Student: The target is an actinomycete protein containing a pyridoxamine 5'-phosphate oxidase N-terminal domain: MVDARALLLGEVRAGKALQLATLGPDGAPVVCNLWFASSFEPDRLFFISRPSRAHCENLRRDPRVAGAVLAIQLDDPGSTAARGVQFTGNAAELPTTGIDEQIGVYAGRWPATANAIDPGRMERGETHHRVYQIDVTDWVLYDEANFGKDPRQSVPVYGNGAGGPF

The starting design is a 75-residue minibinder: GERFSPEELLRAQQYAVRAQELYMEGKSADEFRAEFGRDELRLVVRYLRAYGDLDDGFFDEFFEDFREALERFLS

Co-folded model of the target and the binder:
């Protein structure tokens, strides 16, 4: 039997960038591309950005986000079955202190970013980047190869507190 | 401003994505030189200067640091 959560976690771990949708000032959707890292149980996604970016301003007004991680490359129209991950969640900027674990997840994945999110440098205002956490609220796996007839699979979320699978 | 032939623009985009992957992973100058010649890196730097700040976060979040790293590899 194919385990949809195991497949989804594999895709998220292998993924390098996500598309993030945030809600603009008039409720209009805004999409950007972000390098991301993940941790699970509880299920979380991380990115770093300058707080002045549109998507950061948007999520401060309304933390509801949606996004996608695509793990397919369509070089040949007839070549491969579609596969990808979609999610919803709530995003927030993390404080500059007390986040060594989250910094470790992101900078461990992307070593070039270590100086941009160094705790001392952020606290002293020596860098402009901040760490953002998405608490995942819904997972969907699209996987035609494993689920053919029913390729859209809802996958349980392992949250913390109100964000658990229910 | 900067002009690119259609073929140069396609190559620049592909090389920029790959170069940024290497950069984000913390790869060394020698690892960059194993995958890119000097002309390829110059093309990426030209592309980033022309289009890097138009990206909604993908290049822009690290644009200056990434471009400066590539420029150091070229010097």
């Amino acid at each position: 039997m194919v385990d949809a959560r195991a497949l989804l976690l594999g895709e998220v771990r292998a993924g390098k960038a996500l598309q993030l949708a945030t809600l603009g000032p008039d409720g209009a959707p805004v999409v950007c591309n972000l390098w991301f890292a993940s941790s699970f149980e509880p299920d979380r996604l991380f990115f770093i950005s300058r707080p002045s970016r549109a998507h950061c301003e948007n999520l401060r007004r309304d933390p509801r986000v949606a996004g996608a991680v695509l793990a397919i490359q369509l070089d040949d129209p007839g070549s491969t079955a579609a596969r990808g991950v979609q999610f919803t969640g709530n995003a927030a900027e993390l404080p500059t202190t007390g986040i060594d674990e989250q910094i470790g997840v992101y900078a461990g994945r992307w070593p070039a970013t270590a100086n941009a999110i160094d705790p001392g440098r952020m606290e002293r205002g020596e860098t402009h980047h901040r760490v953002y956490q998405i608490d995942v609220t819904d997972w969907v796996l699209y996987d035609e190869a494993n689920f053919g007839k029913d390729p859209r699979q809802s996958v349980p979320v392992y949250g913390n507190g109100a964000g658990g699978p229910f | 401003g900067e002009r690119f032939s259609p073929e140069e623009l396609l190559r620049a985009q592909q090389y920029a994505v790959r170069a940024q992957e290497l950069y984000m992973e913390g790869k060394s100058a020698d690892e960059f030189r194993a995958e890119f010649g000097r002309d390829e890196l110059r093309l990426v730097v030209r592309y980033l200067r022309a289009y890097g700040d138009l990206d909604d976060g993908f290049f822009d979040e690290f644009f200056e640091d990434f471009r400066e790293a590539l420029e150091r590899f070229l010097s």

Where do they meet?

Tutor: The binder's first helix lies against target K16, W35 and the stretch from W110 to T113. A binder loop reaches target N33, W35 and the region around S49, R50, R53 and H129. These structures and binding effects, however plausible, are all computed, not measured.

Student: Binder M24 rests on target W35, W110 and T113, G57 grazes target N33, and D60 pairs with target R53. Tell me whether M24→L + G57→S + D60→A affects binding.

Tutor: It seems to: predicted binding improves, making this the baseline, the best design so far. L24 keeps both tryptophans and a backbone hydrogen bond to target A112. S57 has no lasting contact, while A60 hydrogen-bonds through its backbone to target R50 and R53. Leucine may suit the aromatic surface, but no swap can be credited separately.

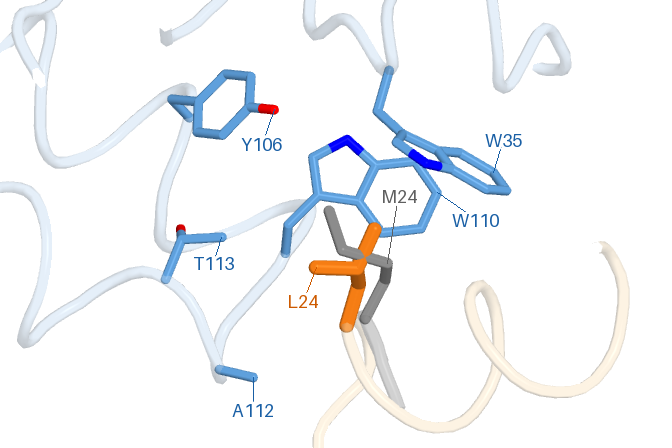
M24→L near target W35, W110, A112 and T113, with the old side chain gray, the new one orange and target residues blue. Here and below, any dashes link polar atoms that lie close in one sampled model; the text counts only contacts that most of the models share.

Student: Binder E21 lies on target W35 and forms a salt bridge with target K16. What consequence does E21→Y have?

Tutor: Predicted binding becomes weaker, so the baseline stays. Tyrosine packs against both and against target W110, but the pose shifts and binder Q20 leaves W35. The ring probably cannot make up for the lost charge pair.

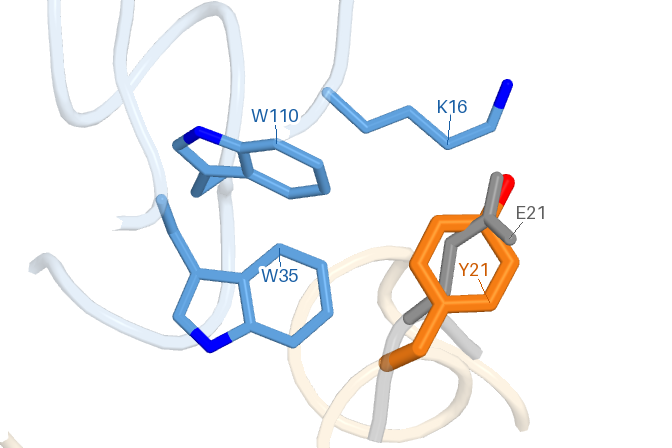
E21→Y beside target K16, W35 and W110.

Student: Besides E21's link to target K16, binder E25 pairs with target R109 and touches W110. True or false: E21→H + E25→S makes a weaker binder.

Tutor: True, much weaker in the prediction. H21 still packs, but S25 only brushes target W110 and P111. Both salt bridges disappear, a likely cost along this positively charged edge.

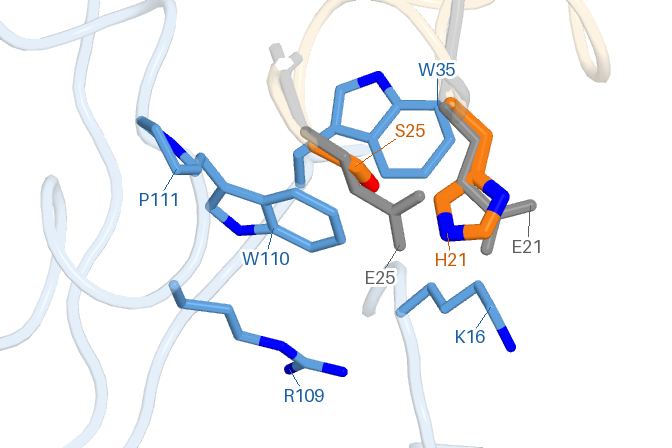
E21→H + E25→S near target K16, W35, R109, W110 and P111.

Student: Binder E61 touches target S49, hydrogen-bonds to R50 and H129, and pairs with R53. Tell me whether E61→W matters.

Tutor: It seems to: modelled binding weakens sharply. Tryptophan lies against target L34, W35 and I48 instead. That greasy contact apparently cannot replace a carboxylate's polar network.

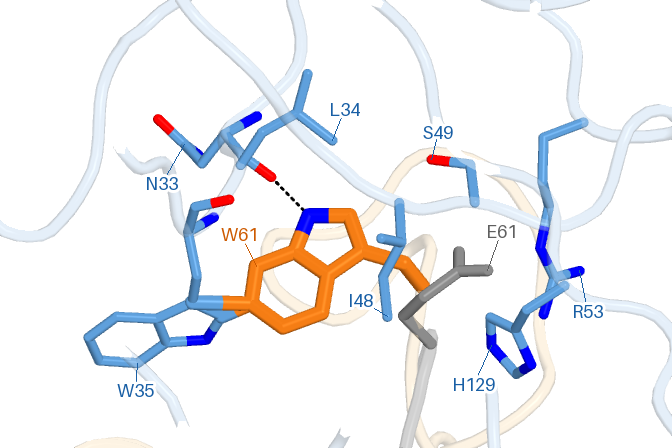
E61→W among target L34, W35, I48, S49, R53 and H129.

Student: Neither E7 nor F63 of the binder holds a steady target contact. What follows from E7→D + F63→G?

Tutor: Predicted binding becomes stronger, and both swaps enter the baseline. Neither new residue engages the target, so the contacts leave this gain unexplained.

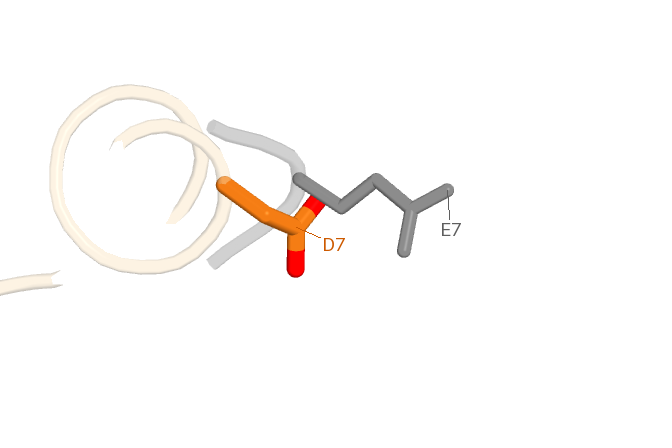
E7→D, with no target residue close enough to draw.

Student: Binder L24 sits on target W35 and W110, D55's backbone bonds to target R53, and E61 pairs with that arginine. True or false: L24→F + D55→N + E61→M weakens binding.

Tutor: True, predicted binding falls steeply, and no reliable pose emerges. Removing two acids near an arginine could be responsible, as could crowding the tryptophans.

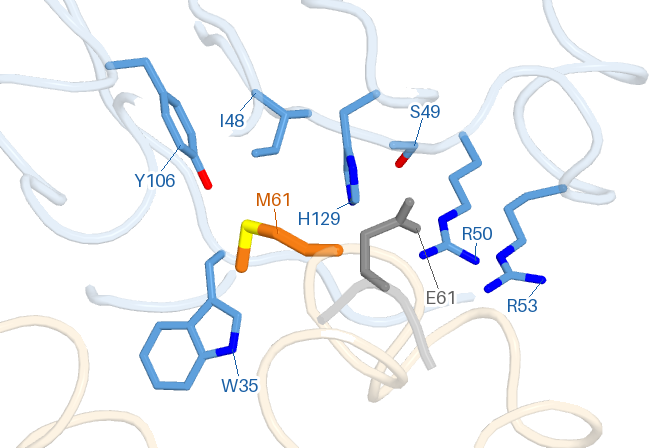
E61→M with target S49, R50, R53 and H129 among the residues drawn.

Student: Binder Q14 makes no regular contact with the target. Tell me whether Q14→L affects binding.

Tutor: It seems to: computed binding weakens. Leucine makes no regular contact either. Elsewhere, binder E25 gains a salt bridge to target K16 and A60 loses its bond to target R50, but the cause is unclear.

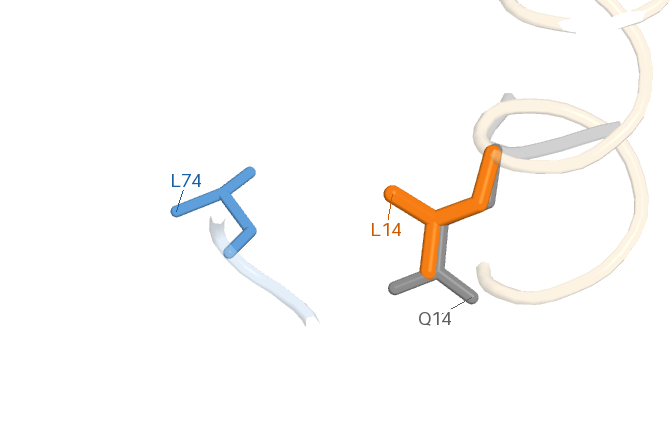
Q14→L near target L74.

Student: Binder E21 pairs with target K16, while L24 and E25 lean on target W110. What does E21→R + L24→H + E25→Q do?

Tutor: Binding is predicted to become far weaker, with the binder's placement uncertain. Arginine could repel target K16, and histidine brings polarity to a hydrophobic patch, though their effects can't be separated.

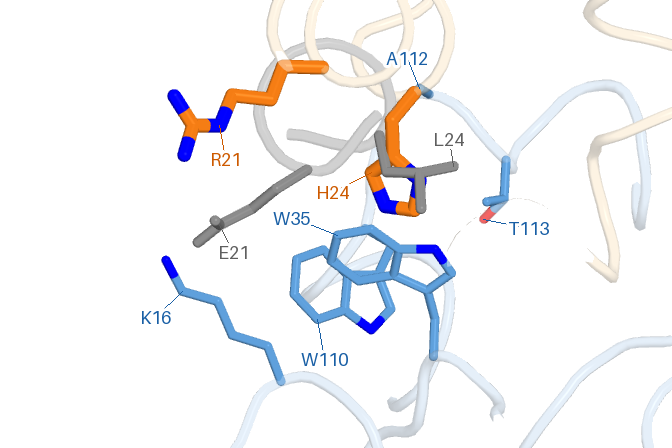
L24→H and E21→R near target K16, W35, W110, A112 and T113.

Student: Binder V17, L24 and F58 all touch target W35, and F58 also meets N33 and L34. True or false: V17→A + L24→S + F58→N weakens binding.

Tutor: True, by a wide predicted margin, and there is no trustworthy pose to inspect. Each swap shrinks a hydrophobic side chain, plausibly leaving W35 poorly covered.

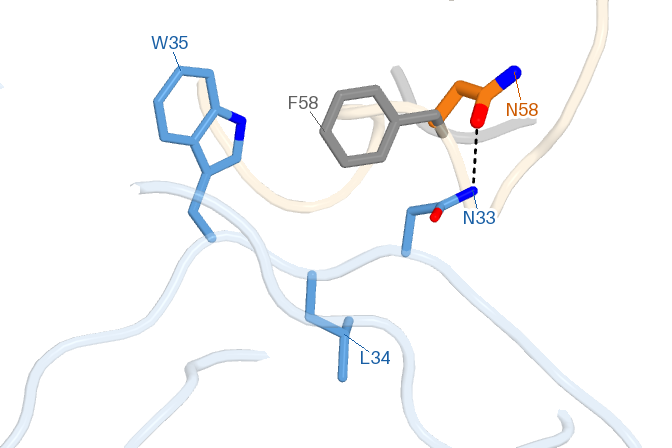
F58→N beside target N33, L34 and W35.

Student: Binder Q20 hydrogen-bonds to target W35, L24 packs against it, and E61 pairs with target R53. Tell me whether Q20→V + L24→F + E61→Q changes binding.

Tutor: It seems to: predicted binding drops greatly, and the complex has no dependable arrangement. Valine cannot make Q20's side-chain bond and glutamine lacks E61's charge, but phenylalanine may contribute too.

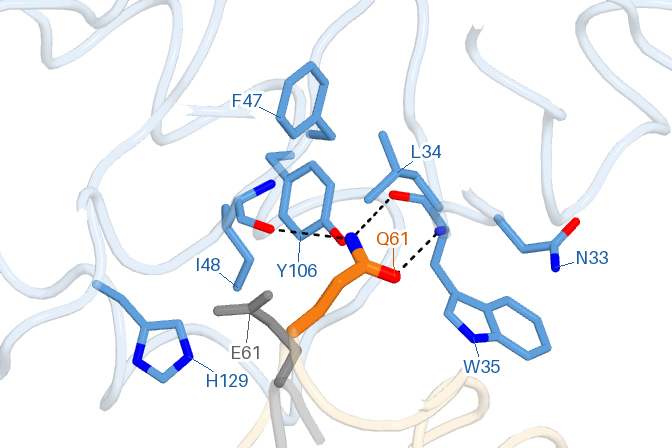
E61→Q near target L34, W35, I48 and H129.

Student: In the binder's first helix, Q20 meets target W35, E21 meets K16, and E25 meets W110. What consequence does Q20→E + E21→V + E25→P have?

Tutor: Expected binding becomes much weaker, and the pose is unresolved. Valine cannot form the salt bridge, and proline may distort the helix next to L24.

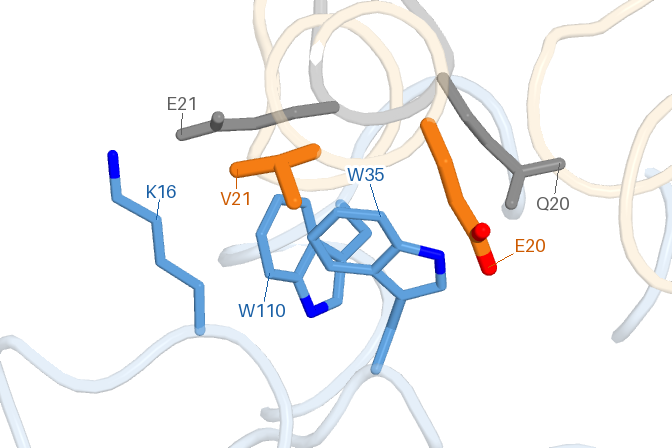
E21→V and Q20→E, laid onto the earlier design's pose, near target K16, W35 and W110.

Student: Binder F66, in the fourth helix, has no persistent target contact. True or false: F66→L makes a weaker binder.

Tutor: False, it is predicted to bind more strongly and becomes the baseline. L66 also stays off the target. However, binder D56 now touches target C32 and bonds backbone to backbone with N33, and F58's backbone bonds to target W35. Some contacts go, including binder Q20's hydrogen bond to W35. Altered packing within the binder may reseat the loop.

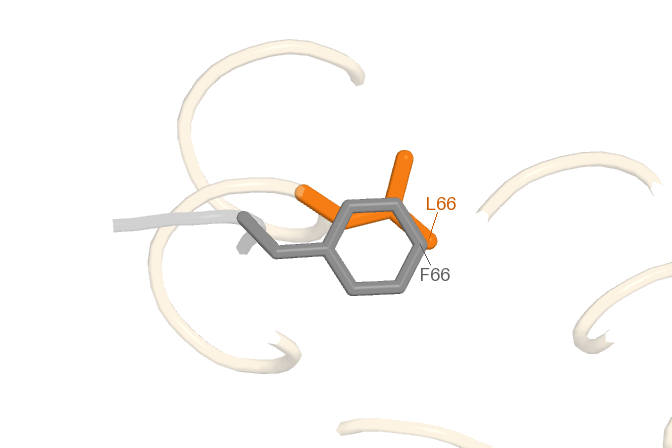
F66→L, with no target residue near enough to show.

Student: Binder D55 pairs with target R53, F58 covers target A17, N33 and W35, and E61 pairs with target R50 and R53. Tell me whether D55→E + F58→L + E61→Y affects binding.

Tutor: It seems to: predicted binding weakens. L58 keeps the phenylalanine's contacts, and Y61 hydrogen-bonds to target S49 while lying against R50, R53 and H129. But neither E55 nor Y61 forms a salt bridge, which may explain the decline.

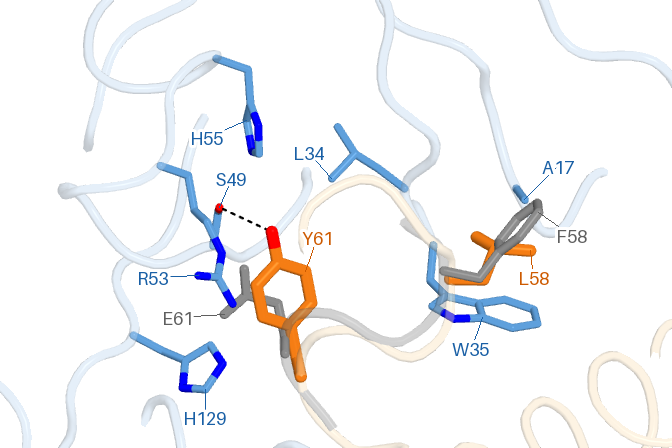
E61→Y and F58→L near target A17, W35, S49, R53 and H129.

Student: Binder R18 sits near the like-charged target K16, and E61 holds target R50, R53 and H129. What results from R18→K + E61→Q?

Tutor: Modelled binding becomes far weaker. K18 has no stable contact. Q61 turns toward target L34, W35 and I48, keeping a backbone bond to H129 but losing the arginines. Since glutamine is about glutamate's size, charge looks important, although this variant doesn't isolate it.

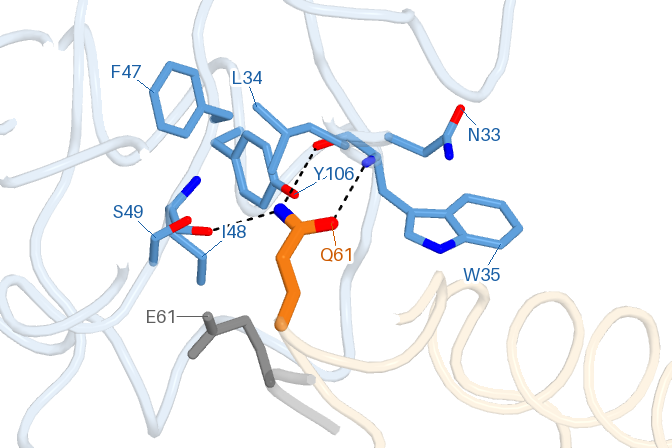
E61→Q beside target L34, W35, I48 and S49.

Student: Binder F58 packs against target A17, N33 and W35. True or false: F58→S weakens binding.

Tutor: True, the predicted loss is large. Serine touches only target L34. Binder F59 moves onto target N33 and W35, while D56 loses its hold on target C32 and N33. A large hydrophobic side chain at 58 probably keeps the loop seated.

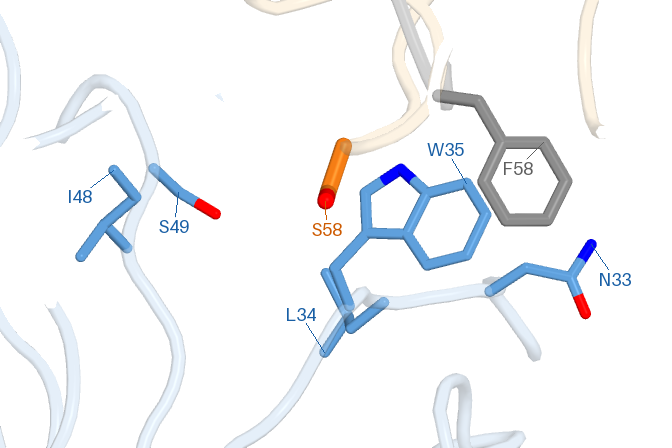
F58→S, with the old binder laid onto the new pose, near target N33, L34 and W35.

Student: Binder Q20 touches target W35, D56 lies along target C32 and N33, and E61 pairs with target R50 and R53. Tell me whether Q20→M + D56→W + E61→Y affects binding.

Tutor: It seems to: predicted binding weakens greatly. M20 stays on W35, but W56 loses steady contact and Y61 only skims target R50 and H129. Binder A60's bonds to the arginines also go, suggesting a loosened loop.

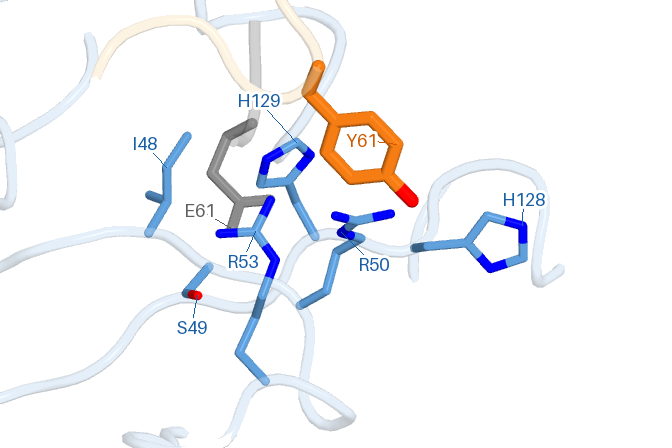
E61→Y near target S49, R50, R53 and H129.

Student: Which design is best overall?

Tutor: The one carrying E7→D + M24→L + G57→S + D60→A + F63→G + F66→L. It is predicted to bind far better than the start, with a confidently modelled interface.

Its sequence is: GERFSPDELLRAQQYAVRAQELYLEGKSADEFRAEFGRDELRLVVRYLRAYGDLDDSFFAEFGEDLREALERFLS

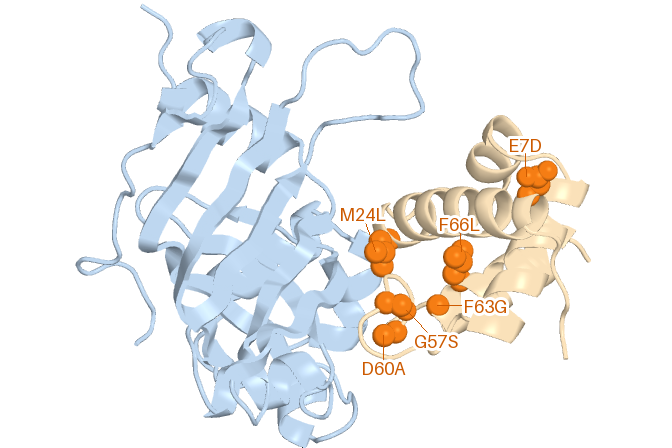
The final complex, with the target pale blue, the binder pale orange and side chains that differ from the start as orange spheres.

Student: What does this target want from a binder?

Tutor: The predictions favor hydrophobic cover for target W35 and W110, flanked by acids. Binder L24 spans both tryptophans, V17 and Q20 add contact with W35, and F58 covers it from the loop. Position 58 appears to need hydrophobic bulk; leucine keeps its contacts, though only seen in a variant that fares worse. Binder F62 adds packing on target I48 and T113.

Among the acids, they favor binder E21 facing target K16 and E61 facing target R50 and R53, supported by E25 at target R109 and D55 at R53. Backbone bonds from binder L24, D56, F58 and A60 complete the interface.

They argue against small polar residues at 58 and against giving up the charge at 21 or 61, even for aromatic packing. Phenylalanine or polar residues at 24 and proline at 25 look risky, though only seen in combinations. Positions off the interface also deserve attention, since swaps there move predicted binding in both directions.